Mutating a minibinder against a bacterial thioesterase family protein

The target is a bacterial thioesterase family protein with this sequence: MSFSASFPVRFQDVDAGGVLFFGRIYDYCHHAYEEFWGSEGVDRAHFFAGAEYLVPIAHSEADYRRPIRHGDRIDVRVDVTRVGKASFTLRYHVTGPEGELRVEASTVHAFVDRAGMRPIPIPDPLRAILARHLLREPAPDLGTQ

The starting binder, our first reference, has this sequence: MEFFFVEDDPAAALREINRLVKSGPSRVYIHQNEDGSLTITVIFAEDGEEYVFYFPPPRGRRVAAFLFR

This is the structural model for those sequences.
């Protein structure tokens, strides 16, 4: 199963030429990621701020294929491409009004305890959600994360 | 490969990265190192030309909180 959210590109997020500043893509991707958890009934306030764990992003990569401009409406598809022991990977497909791919991005998220900032296993209820959305890509390799 | 050590003006470095990304199809890697430093790498699809921007760890109190939030 895949999740998608749609957003207008805001004036505040573009540069002087009207093109989305490269780093702002992650604001839109992250918003879609928040909506992903919400669609699965996860309490987002608890997940992002109240839980005994944190889920920082340790790495990202993005292919900027076509510019995104003020006035565009973009769709952000969120796919789970890997579920490890303590981490998972999301892939985002950011498409424009005609369905054309503008940016493809990927983020690696790691569960750490809030007190010690050490890796912890993905909590079982969250793992179950991620597994239901997992594209058929990764074999589980739980020992190397 | 071109390497840029970002000393005093990280905003200028980010604007240069933005200029590079706008100039053609490219892949951007963003990685926060264990010491709090940040590496942003831009690789152009057409010729594989690579530009690396290194942002040293913050001095003291401020941690780079960027990759995101």
């Amino acid at each position: 199963m895949s999740f998608s959210a749609s957003f207008p590109v805001r004036f505040q997020d573009v540069d002087a030429g009207g093109v989305l500043f490269f780093g702002r893509i992650y604001d839109y991707c992250h918003h879609a990621y928040e909506e992903f958890w919400g669609s699965e009934g996860v309490d987002r306030a608890h997940f992002f701020a109240g839980a005994e764990y944190l889920v920082p992003i340790a790495h990202s990569e993005a292919d900027y294929r076509r510019p995104i401009r003020h006035g565009d409406r973009i769709d952000v598809r969120v796919d789970v491409t890997r579920v490890g022991k303590a981490s998972f990977t999301l892939r985002y497909h950011v498409t424009g009004p005609e369905g054309e791919l503008r940016v493809e991005a990927s983020t690696v998220h790691a569960f750490v305890d809030r007190a010690g900032m050490r890796p912890i296993p993905i909590p079982d209820p969250l793992r179950a959600i991620l597994a239901r959305h997992l594209l058929r890509e990764p074999a589980p390799d739980l020992g190397t994360q | 490969m071109e390497f840029f050590f970002v000393e005093d003006d990280p905003a200028a470095a980010l604007r240069e990265i933005n200029r590079l990304v706008k100039s053609g199809p490219s892949r951007v890697y963003i990685h926060q190192n264990e010491d709090g430093s940040l590496t942003i790498t831009v690789i152009f699809a057409e010729d594989g030309e690579e530009y690396v921007f290194y942002f040293p760890p913050p001095r003291g109190r401020r941690v780079a909180a960027f990759l995101f939030r």

All structures and effects on binding described here come from computational prediction, and none from a laboratory measurement.

1. Problem: V21, in the binder's first helix, rests against target F22 and Y64. Is the V21F mutant predicted to strengthen or weaken binding? Solution: It is predicted to weaken it greatly, and the binder can no longer be placed reliably on the target. The space beside these aromatic rings probably fits a valine but not another ring.

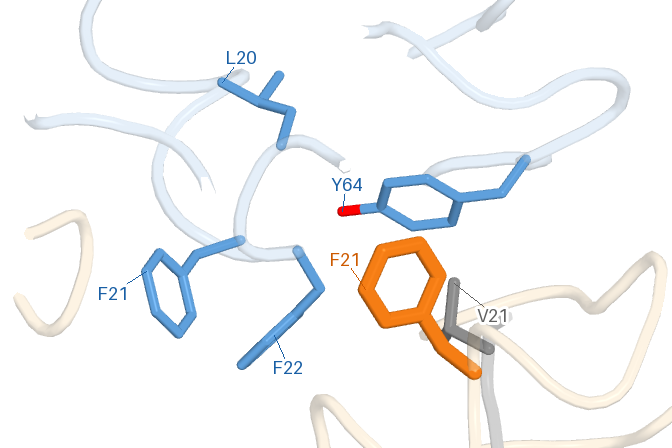
V21F, with the old side chain in gray, the new one in orange, and target L20, F21, F22 and Y64 in blue. The close-ups each come from a single predicted structure, whose polar contacts are dashed; only those that persist from model to model count as bonds in the text.

2. Problem: R15, in the same binder helix, only grazes target F21. Does R15M improve complementarity at the interface? Solution: No, predicted binding is essentially unchanged. Methionine also just brushes that ring, so trading the charge for a flexible nonpolar chain seems to add little useful surface.

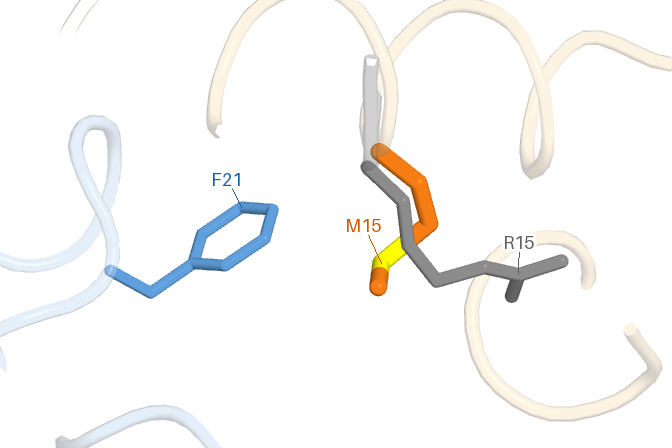
R15M beside target F21.

3. Problem: Binder I17, in the first helix, meets target F22, while V28, in the second strand, pairs with the backbone of target A62 and leans on Y64. The binder's loop residues G24 and R69 skim target Y64 and H30, respectively. If we introduce I17L, G24W, V28Y and R69S, should we expect improvement? Solution: No, expect a steep decline, with no dependable binding arrangement. The added rings may crowd the area around target Y64, but no single mutation can be blamed.

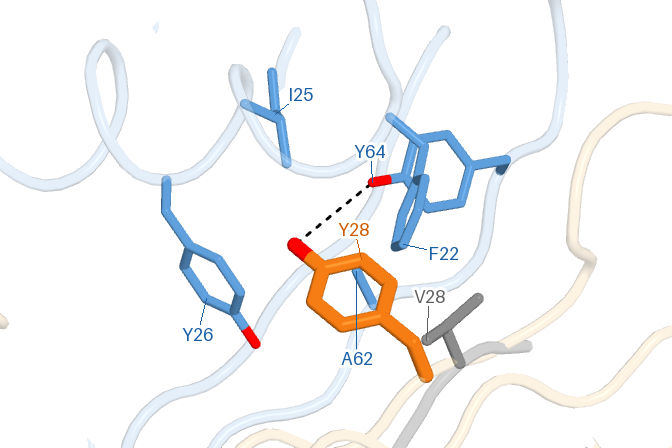
V28Y among target F22, I25, Y26, A62 and Y64.

4. Problem: In the binder's first helix, L14 contacts target F21 and F22, and R15 grazes target F21. In its second strand, S26 shares a backbone hydrogen bond with target Y64, and Q32 scarcely reaches target A58. Could L14M, R15F, S26T and Q32R boost affinity? Solution: Yes, predicted binding improves, and this mutant becomes the reference. Binder F15 now packs against target F21, while the other three positions keep their contacts. Burying one aromatic ring against another is a plausible source of the gain, though R15F is not tested alone.

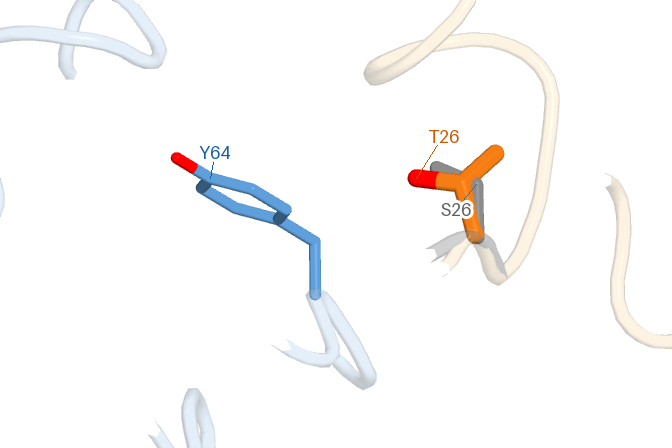
S26T beside target Y64.

5. Problem: Binder I30, in the second strand, lies against target Y26 and hydrogen-bonds through its backbone to target H59 and S60. What does I30Q do to binding? Solution: It leaves predicted binding about the same and is not kept. Glutamine loses the packing with target Y26 but preserves the backbone bonds, suggesting that strand pairing matters more here than a nonpolar side chain.

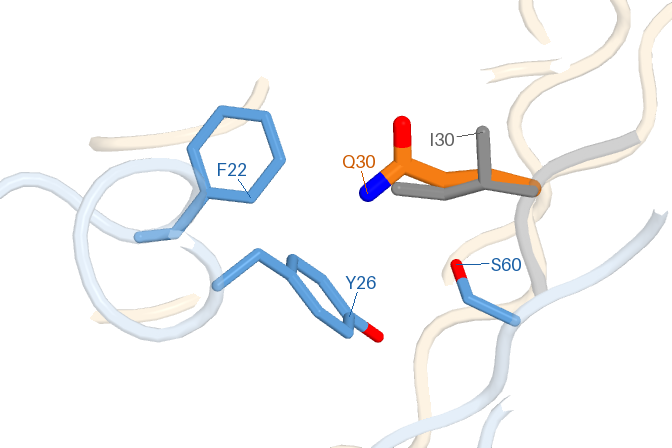
I30Q with target F22, Y26 and S60.

6. Problem: N18, in the binder's first helix, nestles against target F21 and F22, hydrogen-bonding to target D15 and the backbone of F22. Plainly put, does N18L help or harm? Solution: It harms predicted binding severely, leaving no trustworthy model of the complex. Leucine is close to asparagine in size, but its side chain cannot form hydrogen bonds, so it probably leaves a polar backbone group of the target without a partner.

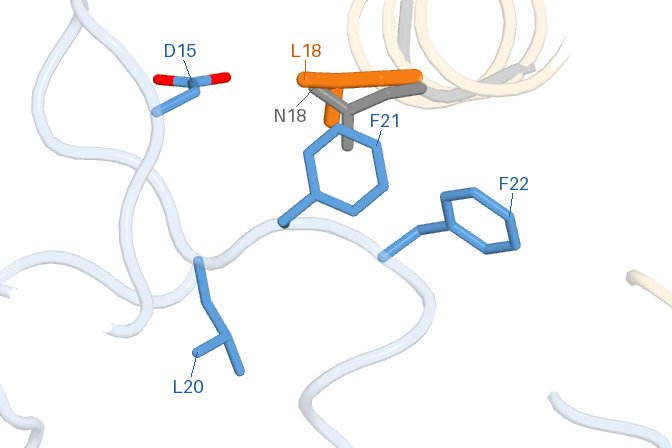
N18L laid onto the earlier design's pose, with target D15, L20, F21 and F22.

7. Problem: Binder Y29, in the second strand, lies across target H59 and E61. Is Y29K predicted to strengthen or weaken binding? Solution: It is predicted to strengthen it, and the mutation joins the reference. Lysine gives up target H59 and stays against E61. No salt bridge appears, but a positive side chain may still suit that acidic neighbor better than tyrosine does.

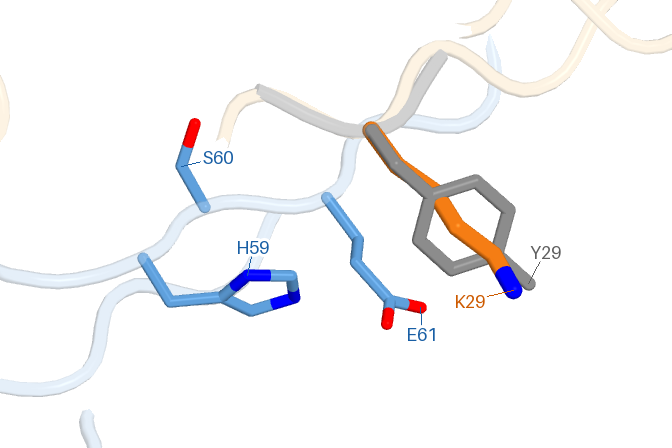
Y29K alongside target H59, S60 and E61.

8. Problem: Binder N18 hydrogen-bonds to target D15 and F22. Along the binder's second strand, R27 forms a salt bridge with target D63, K29 contacts target E61, and R32 brushes target A58. Do N18R, R27F, K29T and R32I improve the fit? Solution: No, predicted binding is much worse, and the binder's position becomes uncertain. Arginine may be too long for position 18, and the strand loses positive charge facing an acidic stretch of the target. These effects cannot be separated here.

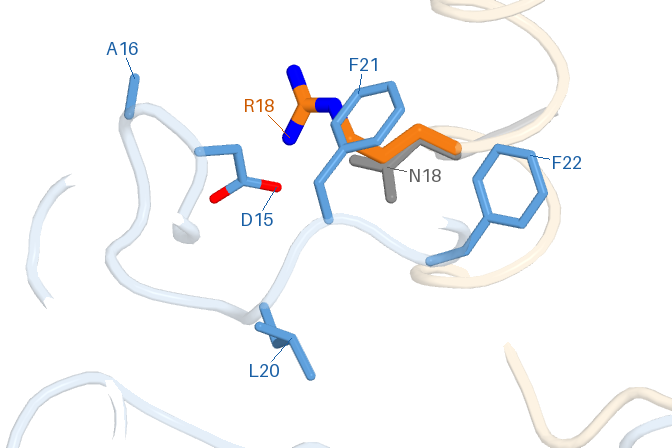
N18R laid onto the earlier design's pose, with target D15, A16, L20, F21 and F22.

9. Problem: In the reference, the binder's helical M14 touches target F22, its strand residues T26 and K29 meet target Y64 and E61, and its terminal R69 forms a salt bridge with target D27. If we introduce M14I, T26I, K29L and R69K, should we expect a better binder? Solution: No, expect a large decline. Binder I14 shifts to target F21, and K69 loses the salt bridge, making only glancing contacts. Both strand positions keep their partners, and binder H31 gains packing with target H59. Losing the lysine beside target E61 may contribute, but the contacts identify no clear cause.

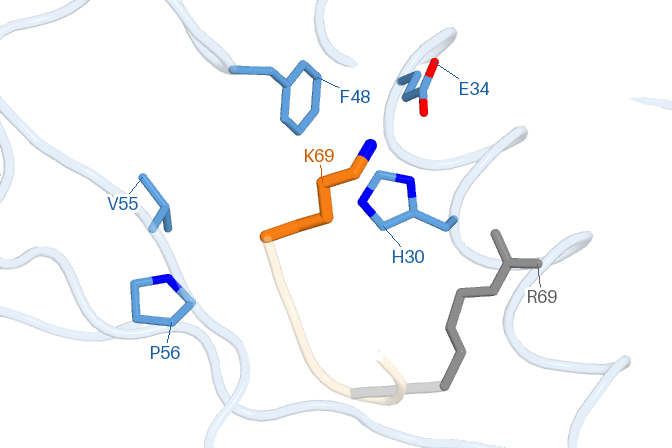
R69K with the old binder laid onto the new pose, showing target H30, E34, F48, V55 and P56.

10. Problem: The amide of binder N18, in the first helix, links target D15 and the backbone of target F22. Could N18D boost affinity? Solution: No, computed binding stays level, and the reference keeps asparagine. Aspartate preserves the aromatic packing and the bond to target F22, but brings a negative charge near target D15. Binder K22 stops packing against that residue and gains hydrogen bonds to the backbone of target V19 and L20, which may offset the repulsion.

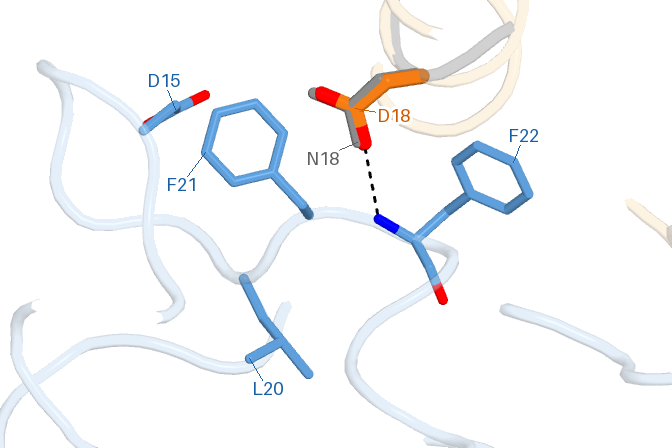
N18D with target D15, L20, F21 and F22.

11. Problem: Binder T26, in the second strand, pairs with the backbone of target Y64. What does the reversion T26S do to binding? Solution: It leaves modelled binding much as it is, so threonine stays. Serine makes the same backbone bond, which needs no methyl group. This suggests that S26T contributes little to the gain in mutant 4.

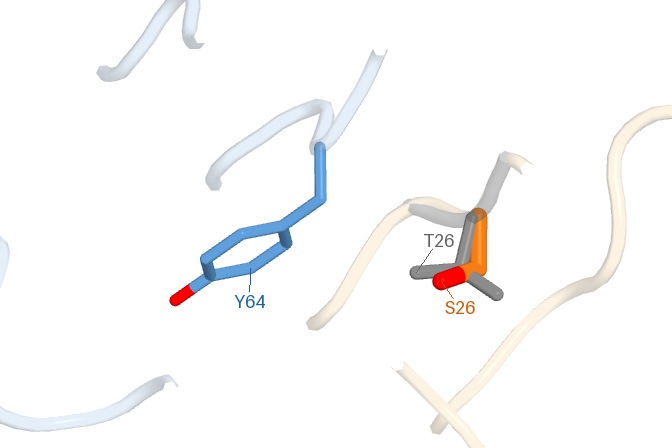
T26S beside target Y64.

12. Problem: F66, in the binder's second helix, sits against target P56. Does F66Y help or harm? Solution: Neither, really, according to the prediction, and it is not adopted. Tyrosine has no consistent contact with the target, so the original packing against proline is probably worth little.

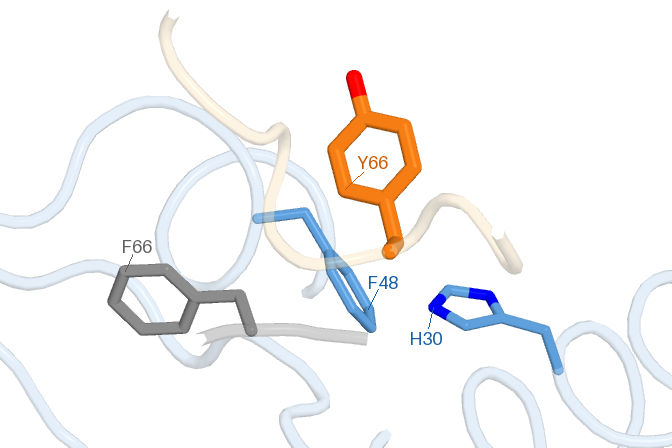
F66Y with the old binder laid onto the new pose, showing target H30 and F48.

13. Problem: Binder V28 pairs its strand backbone with target A62 and presses its side chain against target Y64. Is V28Q predicted to strengthen or weaken binding? Solution: It is predicted to weaken it sharply, and no convincing complex emerges. A longer, polar side chain is probably costly to bury among the target's aromatic rings, where compact, nonpolar valine fits.

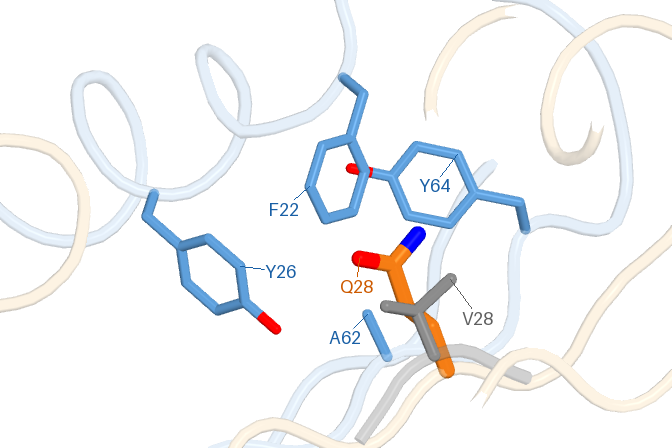
V28Q among target F22, Y26, A62 and Y64.

14. Problem: In the binder's first helix, M14 and I17 contact target F22, while K22 touches target V19 and forms a salt bridge with target D15. Binder A65, in the second helix, has no regular partner. Do M14F, I17F, K22H and A65M improve complementarity? Solution: No, predicted binding worsens greatly. Binder F14 moves to target F21, F17 stays on target F22, and M65 remains unengaged. Binder H22 touches target V19, F22 and P67 but lacks the salt bridge. Nearby, binder F15 slips from target F21 to D15 and A16, and binder N18 loses its packing with target F22. The added bulk may displace the helix, compounding the loss of the charge pair.

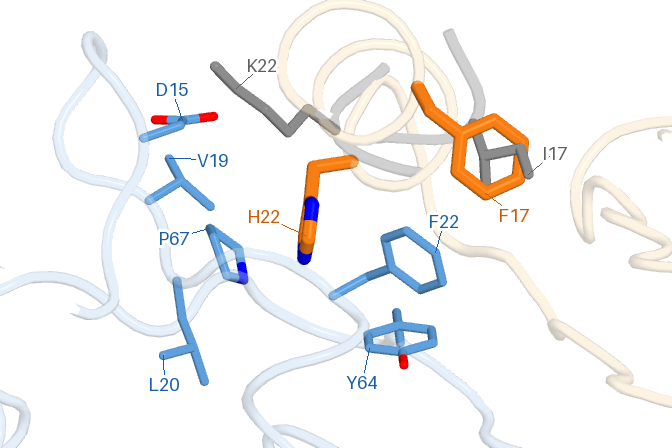
K22H and I17F with target D15, V19, L20, F22, Y64 and P67.

15. Problem: The binder's last residue, R69, forms a salt bridge with target D27. If we introduce R69V, should we expect improvement? Solution: No, expect no meaningful change, and arginine is retained. Valine finds no lasting contact. A salt bridge at a mobile chain end may contribute little, which also makes its loss an unlikely sole explanation for mutant 9.

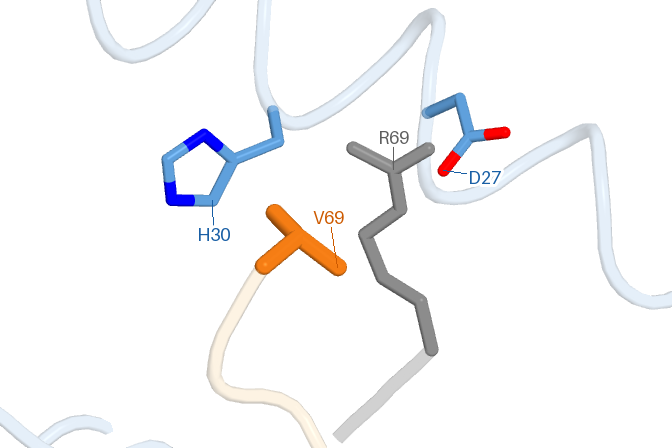
R69V with the old binder laid onto the new pose, showing target D27 and H30.

16. Problem: Binder F66, in the second helix, rests on target P56. Could F66D boost affinity? Solution: Yes, predicted binding rises greatly, and this mutant becomes the reference. Aspartate forms a salt bridge with target R24 and also hydrogen-bonds to it through the backbone. Binder R32 gains a hydrogen bond to the backbone of target I57, and binder F68 gains packing with target S60. A dispensable nonpolar contact appears to be exchanged for a charge pair that helps seat this end of the binder, something neutral tyrosine cannot offer.

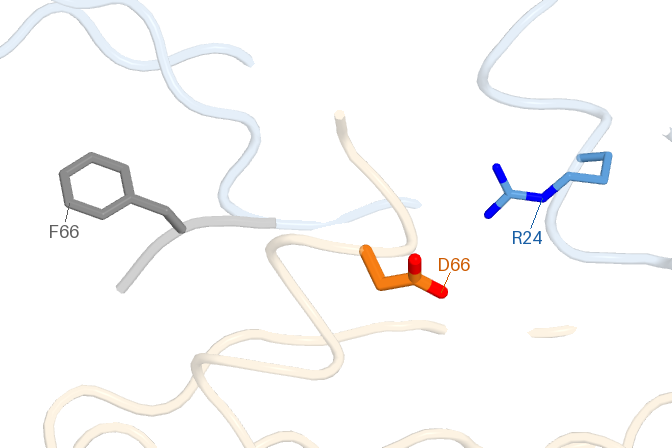
F66D with the old binder laid onto the new pose, showing target R24.

17. Problem: In the new reference, binder N18 still packs against target F21 and F22 and bonds to target D15 and the F22 backbone. What does N18D do in this setting? Solution: Again it leaves predicted binding about unchanged and is not kept. The bond to target F22 survives, like charges meet at target D15, and binder K22 reaches the backbone of target V19 and L20. The site seems to require a short hydrogen-bond acceptor, which either residue supplies.

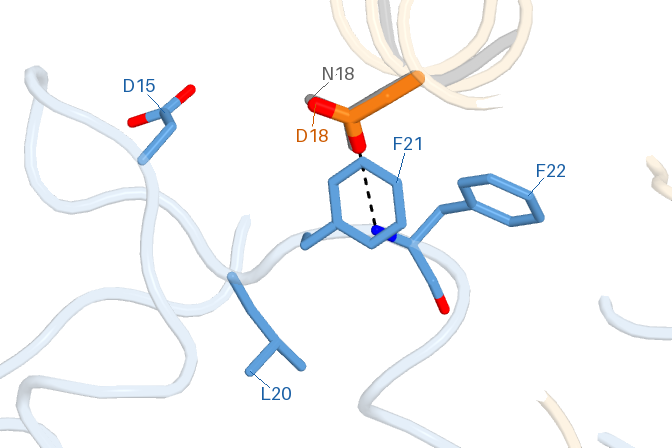
N18D beside target D15, L20, F21 and F22.

18. Problem: Binder I17, in the first helix, lies against the ring of target F22. Does I17K help or harm? Solution: It does major harm to predicted binding, and the binder has no well-defined placement. Lysine would probably bury an unpaired charge in a nonpolar patch, and it might also disturb the binder's own core.

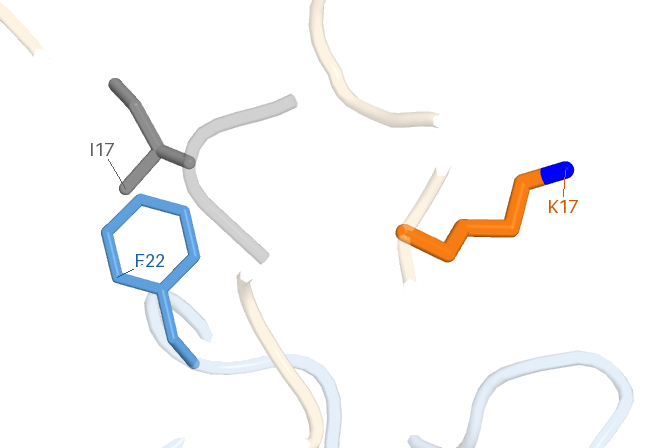
I17K laid onto the earlier design's pose, with target F22.

19. Problem: In the binder's first helix, N18 bonds to target D15 and F22, and V21 contacts target F22 and Y64. In its second strand, K29 meets target E61, and R32 bonds to the backbone of target I57 and A58. Are N18V, V21W, K29H and R32L together predicted to strengthen or weaken binding? Solution: They are predicted to weaken it drastically, with no reliable contacts left to inspect. Their shares are unknown, but N18V removes hydrogen bonding and V21W adds bulk, echoing the likely faults of N18L and V21F.

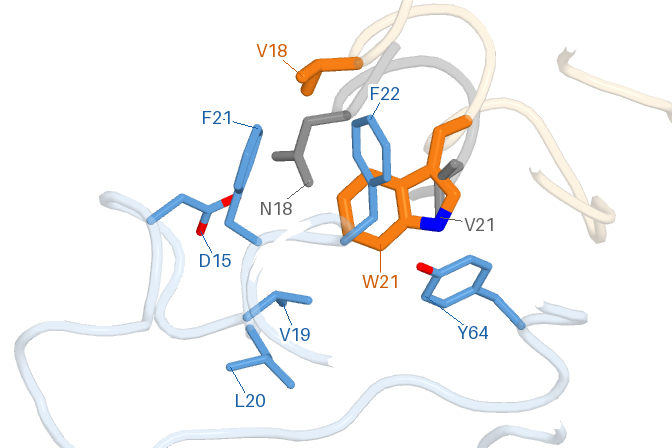
V21W and N18V with target D15, V19, L20, F21, F22 and Y64.

The best design overall is mutant 16, which carries L14M, R15F, S26T, Y29K, Q32R and F66D. It is predicted to bind far better than the starting binder, and its interface is modelled with confidence.

Its sequence is: MEFFFVEDDPAAAMFEINRLVKSGPTRVKIHRNEDGSLTITVIFAEDGEEYVFYFPPPRGRRVAADLFR

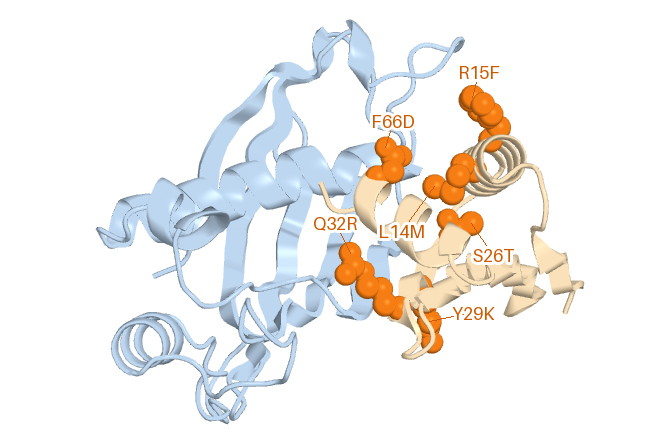
The final complex, with the target in pale blue, the binder in pale orange, and side chains that differ from the start as orange spheres.

What, then, does this target want from a binder? The predictions favor a closely fitted nonpolar surface against target F21, F22 and Y64. Binder I17, V21 and V28 supply compact aliphatic side chains there, flanked by M14 and F15, whose individual value is unresolved. Within this patch, binder position 18 needs a short polar side chain, asparagine or aspartate, that can hydrogen-bond to the backbone of target F22.

The predictions also favor a binder strand, from position 26 to 32, paired backbone to backbone with target A58 through Y64, and complementary charges around it. The clearest gains come from binder K29 beside target E61 and, above all, binder D66 against target R24. Binder K22 and R27 form salt bridges with target D15 and D63, although neither is tested alone. There is more freedom at binder positions 26, 30 and 69, where the single mutations tried make little predicted difference.

The changes to avoid, according to the predictions, lie mainly opposite the target's aromatic patch: a large ring at binder position 21, a buried charge at 17, a longer polar side chain at 28, and a side chain at 18 that cannot hydrogen-bond.